User: The target is a glycoside hydrolase from Alphaproteobacteria.

Target sequence: MGARVLLLIGTGKGVFICESDGERRDWRLRGPYCDTWPINHVIADPETGAIHAGGGNLWAGLDVWTSHDFGASWTRSAEGIAPLDDAPIDSVWSLAAAHGALWAGTRPATLFKSTDGGASFAPVEGLSAHPTRPDWPAGGAGLTLHHIVTDPGDPDRLWVGISSAGTFYSDDGGASWRTRNNGVRVLDWQTGEESFPEFGNCVHGLALAPGGAVMYQQGHNGMFVSDDGGEEWRAVDAGLPSTFGFPVAVHPRDPDTAWLIPLNGDVKGRYMPDARAAVWRTRDRGNSWQDLRNGLPQEHCYAAVLRQALARDRLDPAGVYFGTNSGALFASADEGDSWACVARDLPVIHSVETLVLD

Starting minibinder: GLDVKKLIEELGLSPEEVREEVKEYAEEYSAREAVEELAEALEEFGIAEVERGENGHINLTVLDPEWADAIDQLMDDIDEIMQLAN

The predicted pose of the binder on its target:
Amino acid sequence: MGARVLLLIGTGKGVFICESDGERRDWRLRGPYCDTWPINHVIADPETGAIHAGGGNLWAGLDVWTSHDFGASWTRSAEGIAPLDDAPIDSVWSLAAAHGALWAGTRPATLFKSTDGGASFAPVEGLSAHPTRPDWPAGGAGLTLHHIVTDPGDPDRLWVGISSAGTFYSDDGGASWRTRNNGVRVLDWQTGEESFPEFGNCVHGLALAPGGAVMYQQGHNGMFVSDDGGEEWRAVDAGLPSTFGFPVAVHPRDPDTAWLIPLNGDVKGRYMPDARAAVWRTRDRGNSWQDLRNGLPQEHCYAAVLRQALARDRLDPAGVYFGTNSGALFASADEGDSWACVARDLPVIHSVETLVLD
Amino acid sequence: GLDVKKLIEELGLSPEEVREEVKEYAEEYSAREAVEELAEALEEFGIAEVERGENGHINLTVLDPEWADAIDQLMDDIDEIMQLAN
């Protein structure tokens, strides 16, 4: 009768679910779900157990899928996810669920909110109307709302990470927003010259630590920590093999412990440094990092871990999980000290999230 | 910007050459813009019919068989590019 652990796996060909008991040693794979639709992010609502998946592309359109029976059946809706201007929305890119709300981030970067479980959405106009919006620089992939972070302890607090616009924060439930980029390095793509602008940095991943104050960020050109909810950031990428990557995860109980997965570089093929897979863990809030390799491929690993494809569970010890663009899924039941490959030959993995059922 | 009409009419590029130019623009700048420019040009020259659905997707029906393979391959190229992030 112990805990059940579900890994929610968003892929280029639908949602897959891997399931284990609380020992997290034996995993059963099921899927694909969502009609093999391209999925960017799949999440669970921690309060209801509902599963939501968002995706799409230019050819298929976009939708948000919802399951109330742990993936056995799904409905879908895009009601209210429409451009605020003449620029069409390409896809749902990121999701977050908390406090009775389901938030959807898109490409081009726009934020939407549902209060009816994903049946309909409304734009979060306060973000789209931000005075800096006309000056947000598009990157090569366009403006993308990569990550939405909610505060379990306060329904009015949330952050969004936008590449290439930066981190924005709301303390009134999304009605108004402020920049949160002080101390975040931006590199000029031609000269490599550093700058610290108020906005316009490229945010790949954000995580809010337990307690609601410490935050970790994986940016395009650096890893950063804030002790004050993003008011000030400091670089913590010293000792890491690169400054480039996508995901970051923070421990469910210890704000000083986090994991990230540096890749060799933006223009260097975006694969594991030295073709040897590693997850990097801090136990001191980024002052030092340990490479974790036990059970991971140490030869000819040209895989990448994309945004959202690193997760942890809430168990003790915390489980840590990541999926690759080559379709491999790795699990650790000991906070990263050892790893097993629990699925392979999946479609490209874009996201991994966890749901623990007691 | 990308000017697919110029590529076809003024420069006389083959379907495969147009595919490469559109693919490069999508990789470096905007997949959405590249596809919109392509669709507009193909429709104007009678190479394809274009339908735009709800949620902003584009449905191309290729009318000129000389273009069919290049457009099919380009749709696959665009799907791959859309998986990239900054």
């Amino acid at each position: 009768m112990g805990a059940r652990v579900l890994l929610l796996i968003g892929t280029g060909k639908g949602v897959f679910i891997c399931e284990s008991d609380g020992e997290r040693r034996d995993w059963r794979l099921r899927g694909p779900y969502c009609d093999t639709w391209p999925i960017n992010h799949v999440i669970a609502d921690p309060e209801t157990g509902a599963i939501h998946a968002g995706g799409g592309n230019l050819w298929a359109g976009l939708d948000v899928w919802t399951s109330h029976d742990f993936g056995a059946s799904w409905t879908r809706s895009a009601e209210g996810i429409a451009p605020l201007d003449d620029a069409p929305i390409d896809s749902v890119w990121s999701l977050a669920a908390a406090h009775g709300a389901l938030w959807a981030g898109t490409r081009p970067a726009t934020l939407f909110k549902s209060t009816d479980g994903g049946a309909s959405f409304a734009p979060v106009e306060g973000l789209s109307a931000h005075p800096t919006r006309p000056d947000w620089p598009a990157g090569g992939a366009g403006l993308t709302l990569h990550h939405i972070v909610t505060d379990p302890g306060d329904p009015d607090r949330l952050w969004v990470g936008i590449s290439s616009a930066g981190t924005f924060y709301s303390d009134d439930g999304g009605a108004s927003w402020r920049t949160r980029n002080n101390g975040v390095r931006v590199l000029d793509w031609q000269t490599g010259e550093e700058s610290f602008p108020e906005f316009g940095n490229c945010v790949h991943g954000l995580a809010l630590a337990p307690g609601g104050a410490v935050m970790y960020q994986q940016g395009h050109n650096g890893m950063f920590v804030s002790d004050d909810g993003g008011e000030e950031w400091r670089a913590v990428d010293a000792g890491l093999p690169s400054t480039f990557g996508f995901p970051v995860a923070v421990h469910p109980r210890d704000p000083d412990t986090a994991w990230l997965i540096p890749l060799n570089g933006d223009v260097k093929g975006r694969y594991m440094p030295d073709a040897r897979a590693a997850v990097w863990r801090t136990r001191d809030r980024g002052n030092s990092w340990q490479d974790l390799r036990n059970g991971l491929p140490q030869e000819h690993c040209y895989a990448a871990v994309l945004r959202q494809a690193l997760a942890r569970d809430r168990l003790d010890p915390a489980g840590v999980y990541f999926g690759t663009n080559s379709g491999a899924l790795f699990a650790s039941a000991d906070e990263g000290d050892s790893w097993a490959c629990v699925a392979r030959d999946l479609p490209v993995i874009h996201s991994v999230e966890t749901l623990v059922l007691d | 910007g990308l000017d697919v009409k110029k590529l076809i009419e003024e420069l006389g590029l083959s379907p495969e050459e147009v595919r490469e130019e559109v693919k490069e623009y999508a990789e470096e700048y905007s997949a959405r813009e590249a596809v919109e420019e392509l669709a507009e040009a193909l429709e104007e020259f009678g190479i394809a019919e274009v339908e735009r659905g709800e949620n902003g997707h584009i449905n191309l029906t290729v009318l000129d068989p000389e273009w069919a393979d290049a457009i099919d391959q380009l749709m696959d190229d665009i799907d791959e590019i859309m998986q990239l992030a900054n």

All structures and outcomes here come from computed predictions, not from measurements of binding. How does N55H/D79Y compare with the start?

Model: It scores below the start, which remains the baseline. In that design, binder Asn55 rests against target Leu62 from a loop, while Asp79 in binder helix 4 hydrogen-bonds to target Trp59. The candidate has no reliable pose, so its new contacts are unknown and neither substitution can be singled out.

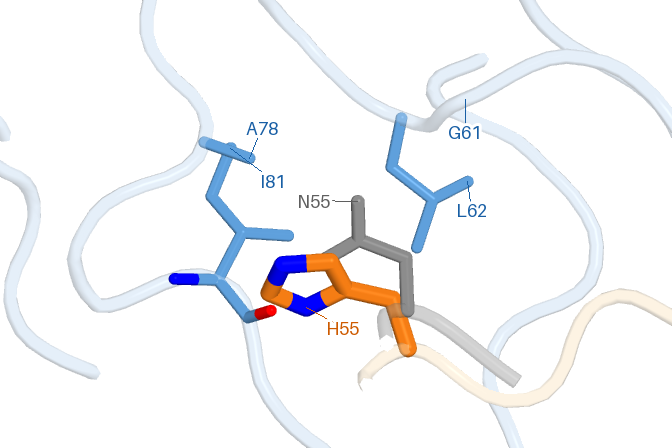
N55H is shown with the old side chain gray, the new one orange, and target Gly61, Leu62, Ala78 and Ile81 blue. Dashes in these pictures mark polar contacts in a single prediction; the description keeps to bonds found in a majority of the models.

User: What about R32K/D79T?

Model: This pair also scores below the baseline. Arg32, in binder helix 3, lies against target Pro88 and forms a salt bridge with target Asp90. Lysine keeps the charge but has less reach, and threonine removes the carboxylate at binder position 79. Either could matter, but the candidate's placement is too uncertain to tell.

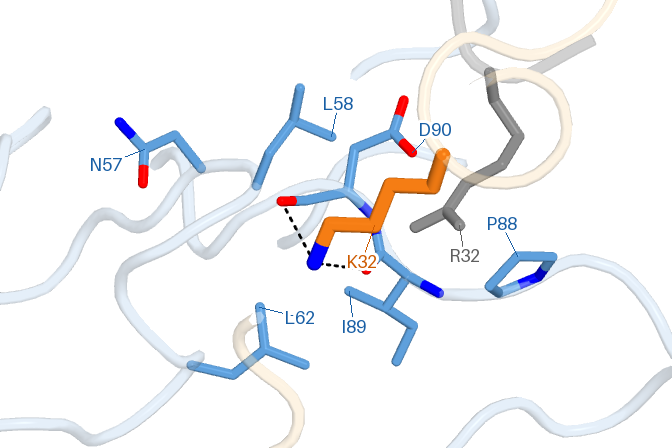
R32K is shown with target Leu58, Pro88, Ile89 and Asp90.

User: How does E28L/A85R fare?

Model: It scores about level with the baseline and is not kept. Position 28 in binder helix 2 makes no consistent target contact as glutamate or leucine. Near the binder's C-terminus, Arg85 only grazes target Ala141 and Arg270, just as alanine does.

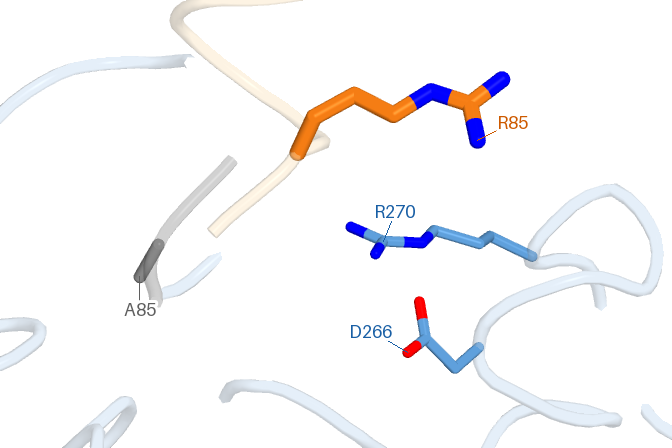
A85R is shown with target Asp266 and Arg270, with the old binder overlaid on the new pose.

User: And M75K?

Model: M75K scores above the baseline and is carried forward. Both side chains lie against target Trp59 from binder helix 4. The hydrogen bond from the Met75 backbone to that tryptophan disappears, as does packing between binder Gln83 and target His350, so the contacts do not explain the gain.

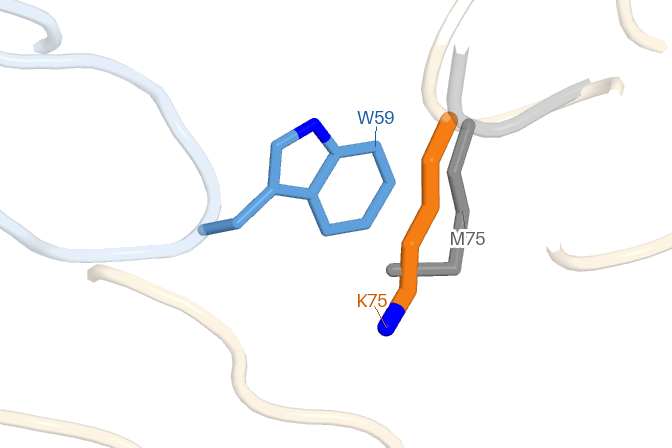
M75K is shown beside target Trp59.

User: What does M82I do?

Model: It scores above the M75K design, so the baseline now carries both substitutions. Met82, in binder helix 4, touches target Leu58 and Asp90, and its backbone hydrogen-bonds to target Arg107. Isoleucine instead sits against target Trp93 and Arg107. Next door, binder Gln83 gains a hydrogen bond to target Asn40 and contact with target Trp93 and His350.

The shorter, branched side chain may seat this end of the helix better, although binder Asn55 loses its packing and binder Ala85 and Asn86 lose hydrogen bonds.

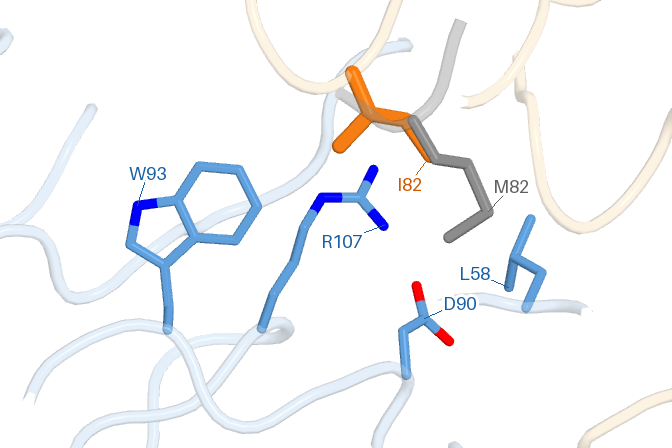
M82I is shown among target Leu58, Asp90, Trp93 and Arg107.

User: How does A31R compare?

Model: The candidate scores below the baseline. Ala31, in binder helix 3, only brushes target Leu58 and Gly140. Arginine reaches far enough to hydrogen-bond to the Gly140 backbone, but brings its positive charge close to target Arg107. Repulsion plausibly outweighs both that bond and the restored contact between binder Asn55 and target Leu62.

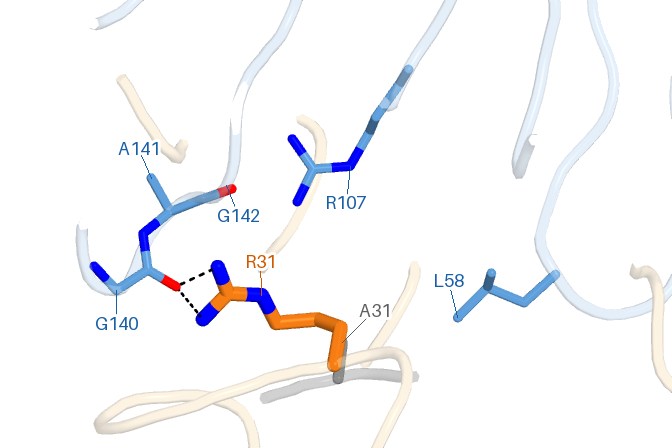
A31R is shown with target Leu58, Arg107 and Gly140.

User: What happens with Y29E/A85S?

Model: It scores about the same, and the baseline stays. Binder position 29 merely skims target Gly139 and Gly140 with either residue. Binder Ser85 gives up alanine's contact with target Ala141 but retains the hydrogen bond to target Arg307, which uses the binder's backbone. Binder Asn55 also regains contact with target Leu62, without evident net benefit.

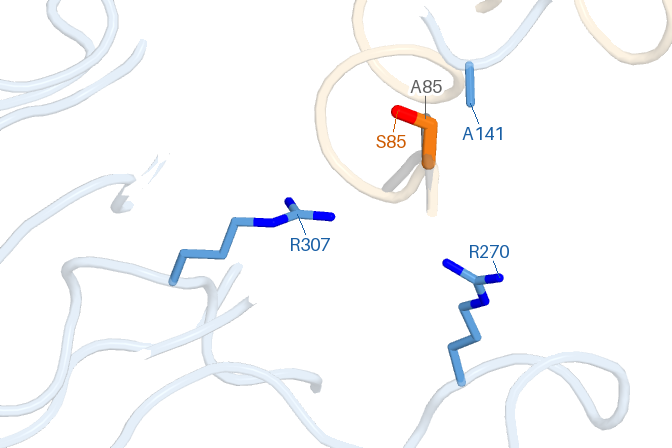
A85S is shown with target Ala141, Arg270 and Arg307.

User: Where does K75Y land?

Model: It scores below the baseline, so binder Lys75 stays. Tyrosine still leans on target Trp59, but binder Asp79, a helical turn away, loses its hydrogen bond to that tryptophan. A rigid ring may fit around the indole less comfortably than a flexible lysine does.

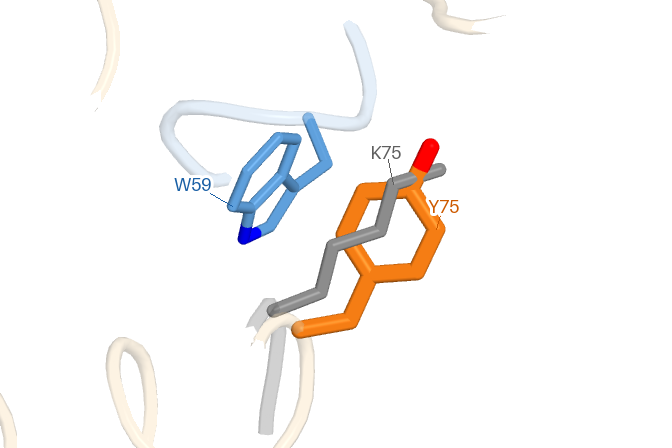
K75Y is shown beside target Trp59.

User: And N55M/K75F?

Model: This candidate scores below the baseline too. Binder Met55 settles against target Leu62, where asparagine has only glancing contact, and binder Phe75 keeps the contact with target Trp59. Those contacts offer no clear cause. Together with K75Y, the result suggests that position 75 favors lysine over an aromatic ring, though the methionine may contribute here.

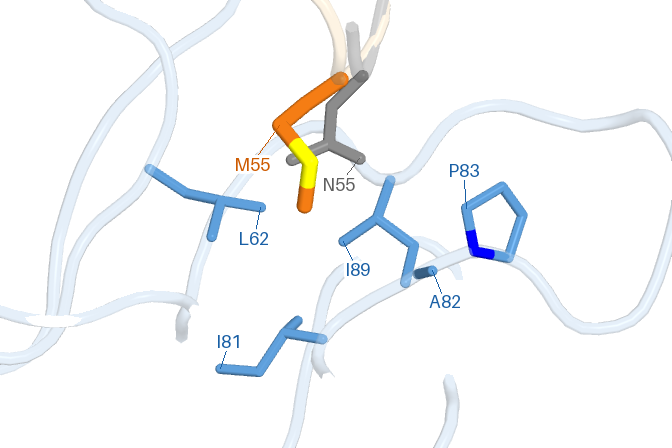
N55M is shown with target Leu62, Ile81, Pro83 and Ile89.

User: What is the result for G56K/I82Q?

Model: It scores far below the baseline. Lys56, in binder strand 2, makes fuller contact with target Pro88 than glycine does. Binder Gln82 trades isoleucine's packing against target Trp93 and Arg107 for contact with target Leu58 and a hydrogen bond from its backbone to Arg107. Binder Gln83 loses its hold on target Asn40 and Trp93, and binder Ala85 its bond to target Arg307.

A polar side chain at 82 may unseat the helix end, but replacing the flexible glycine could also carry a cost.

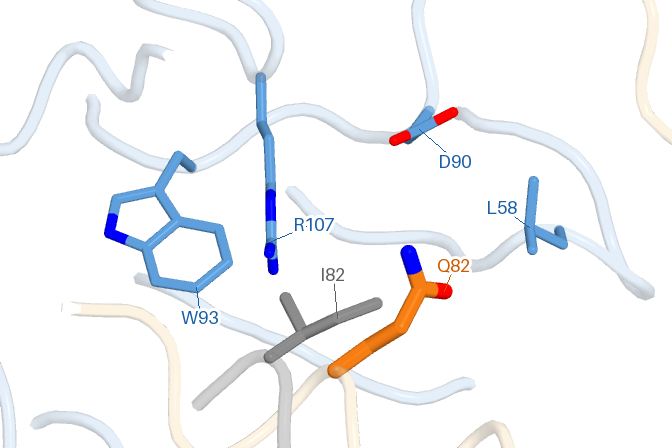
I82Q is shown among target Leu58, Asp90, Trp93 and Arg107.

User: How about D79N/A85L?

Model: The pair scores below the baseline. Binder Asp79 hydrogen-bonds to target Asn57 and Trp59, whereas asparagine keeps only the Trp59 bond. Binder Leu85 preserves alanine's contacts with target Ala141 and Arg307. That points tentatively to position 79, where an amide replaces a carboxylate that can accept hydrogen bonds through both oxygens.

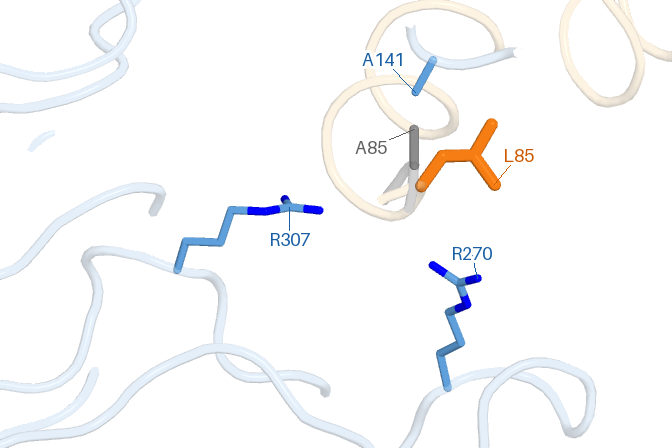
A85L is shown with target Ala141, Arg270 and Arg307.

User: What does S30D do?

Model: It scores roughly even with the baseline and is not carried forward. Serine and aspartate both make only marginal contact with target Gly140 from this binder loop, so the added charge seems to have little to act on.

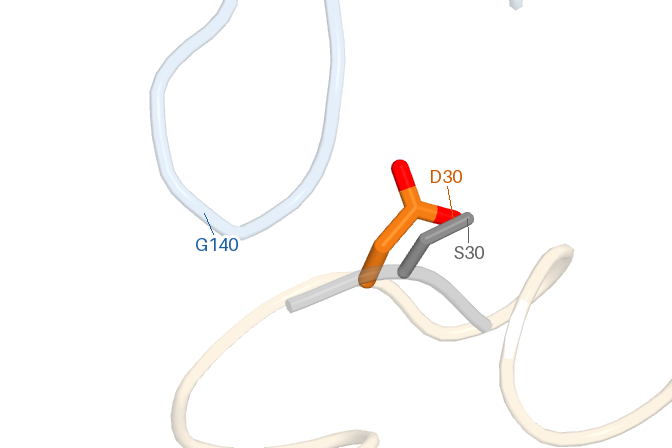
S30D is shown near target Gly140.

User: How does H57G/I81F fare?

Model: It scores above the baseline, and both substitutions join M75K/M82I. His57, in binder strand 2, lies along target Trp59, Ala60 and Gly61. Glycine largely gives up that contact, but binder Asn55 now meets target Gly61 and hydrogen-bonds to the target backbone at Ala60 and Leu62. Removing the ring may let the binder loop draw closer.

In helix 4, binder Phe81 reaches target Gly140 and Ala141, while isoleucine has no lasting contact, and binder Ala85 loses its packing against Ala141. Such small target residues could offer a flat surface for a ring. Either substitution, or both, may account for the gain.

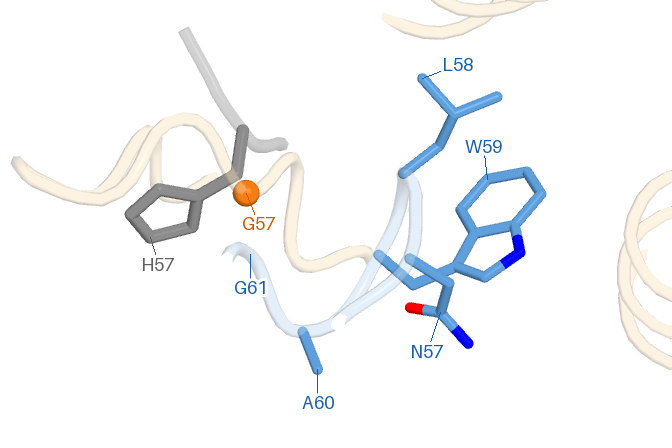
H57G is shown with target Trp59, Ala60 and Gly61.

User: What about N55V/G57V?

Model: This candidate scores far below the new baseline. Binder Val55 still touches target Leu62 but loses asparagine's hydrogen bonds to the target backbone. Binder Val57 meets target Gly61, and the backbone bond between binder Ile58 and target Trp59 disappears. Valine has no polar side-chain group to replace the amide, and its branching at 57 may hold the backbones apart, though the effects are not separated.

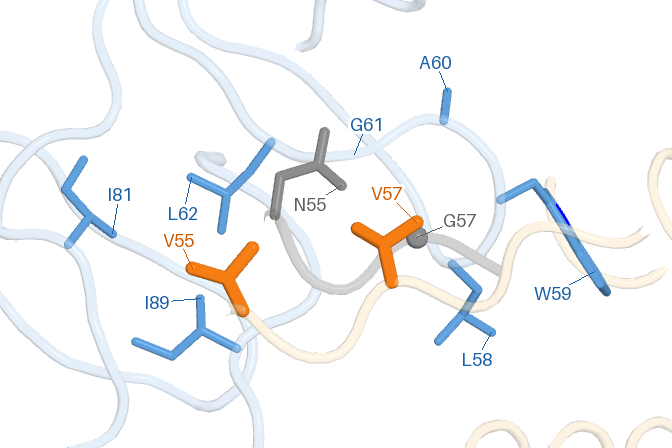
N55V/G57V is shown with target Trp59, Ala60, Gly61 and Leu62.

User: And D79S/I82F?

Model: It also scores far below the baseline. Binder Ser79 hardly reaches target Trp59 and lacks aspartate's bonds to it and to target Asn57. Binder Phe82 keeps contact with target Arg107 and bonds through its backbone to target Arg307, but leaves target Trp93. Binder Asn55 also loses its links to target Ala60 and Gly61, and binder Gln83 its bond to target Asn40. A shortened polar anchor and a bulkier hydrophobic residue may together shift the binder.

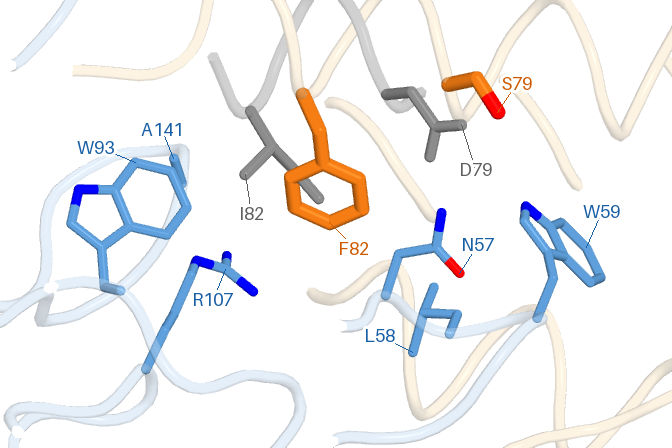
D79S/I82F is shown with target Asn57, Trp59, Trp93 and Arg107.

User: Which design comes out best overall?

Model: The one carrying H57G/M75K/I81F/M82I, which scores far above the start and has a confidently predicted interface.

Its sequence: GLDVKKLIEELGLSPEEVREEVKEYAEEYSAREAVEELAEALEEFGIAEVERGENGGINLTVLDPEWADAIDQLKDDIDEFIQLAN

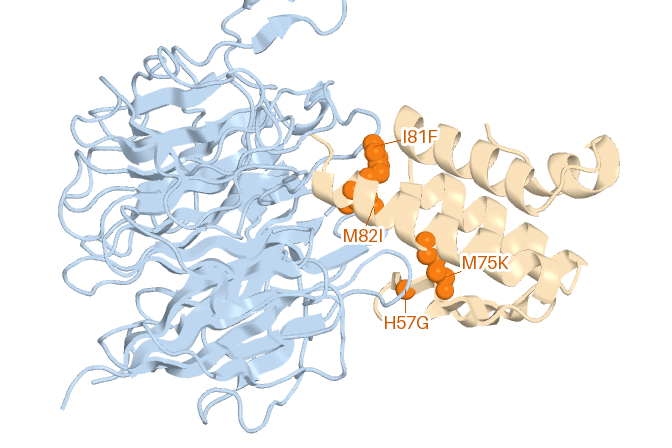
The whole final complex is shown with the target pale blue, the binder pale orange, and side chains that differ from the start as orange spheres.

User: What does this target want from a binder?

Model: The predictions favor surrounding target Trp59 with binder Val35, Leu60, Ile78 and Lys75, with the Asp79 carboxylate bonding to target Asn57 and Trp59. Alongside, they favor close backbone contact: binder Ile58 pairs with target Leu58 and Trp59, and the Asn55 amide reaches the target backbone when glycine occupies binder position 57. Binder Arg32 supplies a positive charge for target Asp90.

Toward the end of binder helix 4, the favored arrangement has a compact, branched hydrophobic residue at 82 against target Trp93 and Arg107, a ring at 81 over target Gly140 and Ala141, and glutamine at 83 bonding to target Asn40. The binder backbone from 84 to 86 engages target Arg270, Arg307, His204 and His220.

The tested substitutions at binder positions 28 to 30 make little difference, and position 85 appears tolerant. The predictions disfavor arginine at binder position 31, near target Arg107, and aromatic residues at 75. On the less direct evidence of paired substitutions, they also disfavor replacing binder Asp79, putting glutamine or phenylalanine at 82, and placing valines at 55 and 57.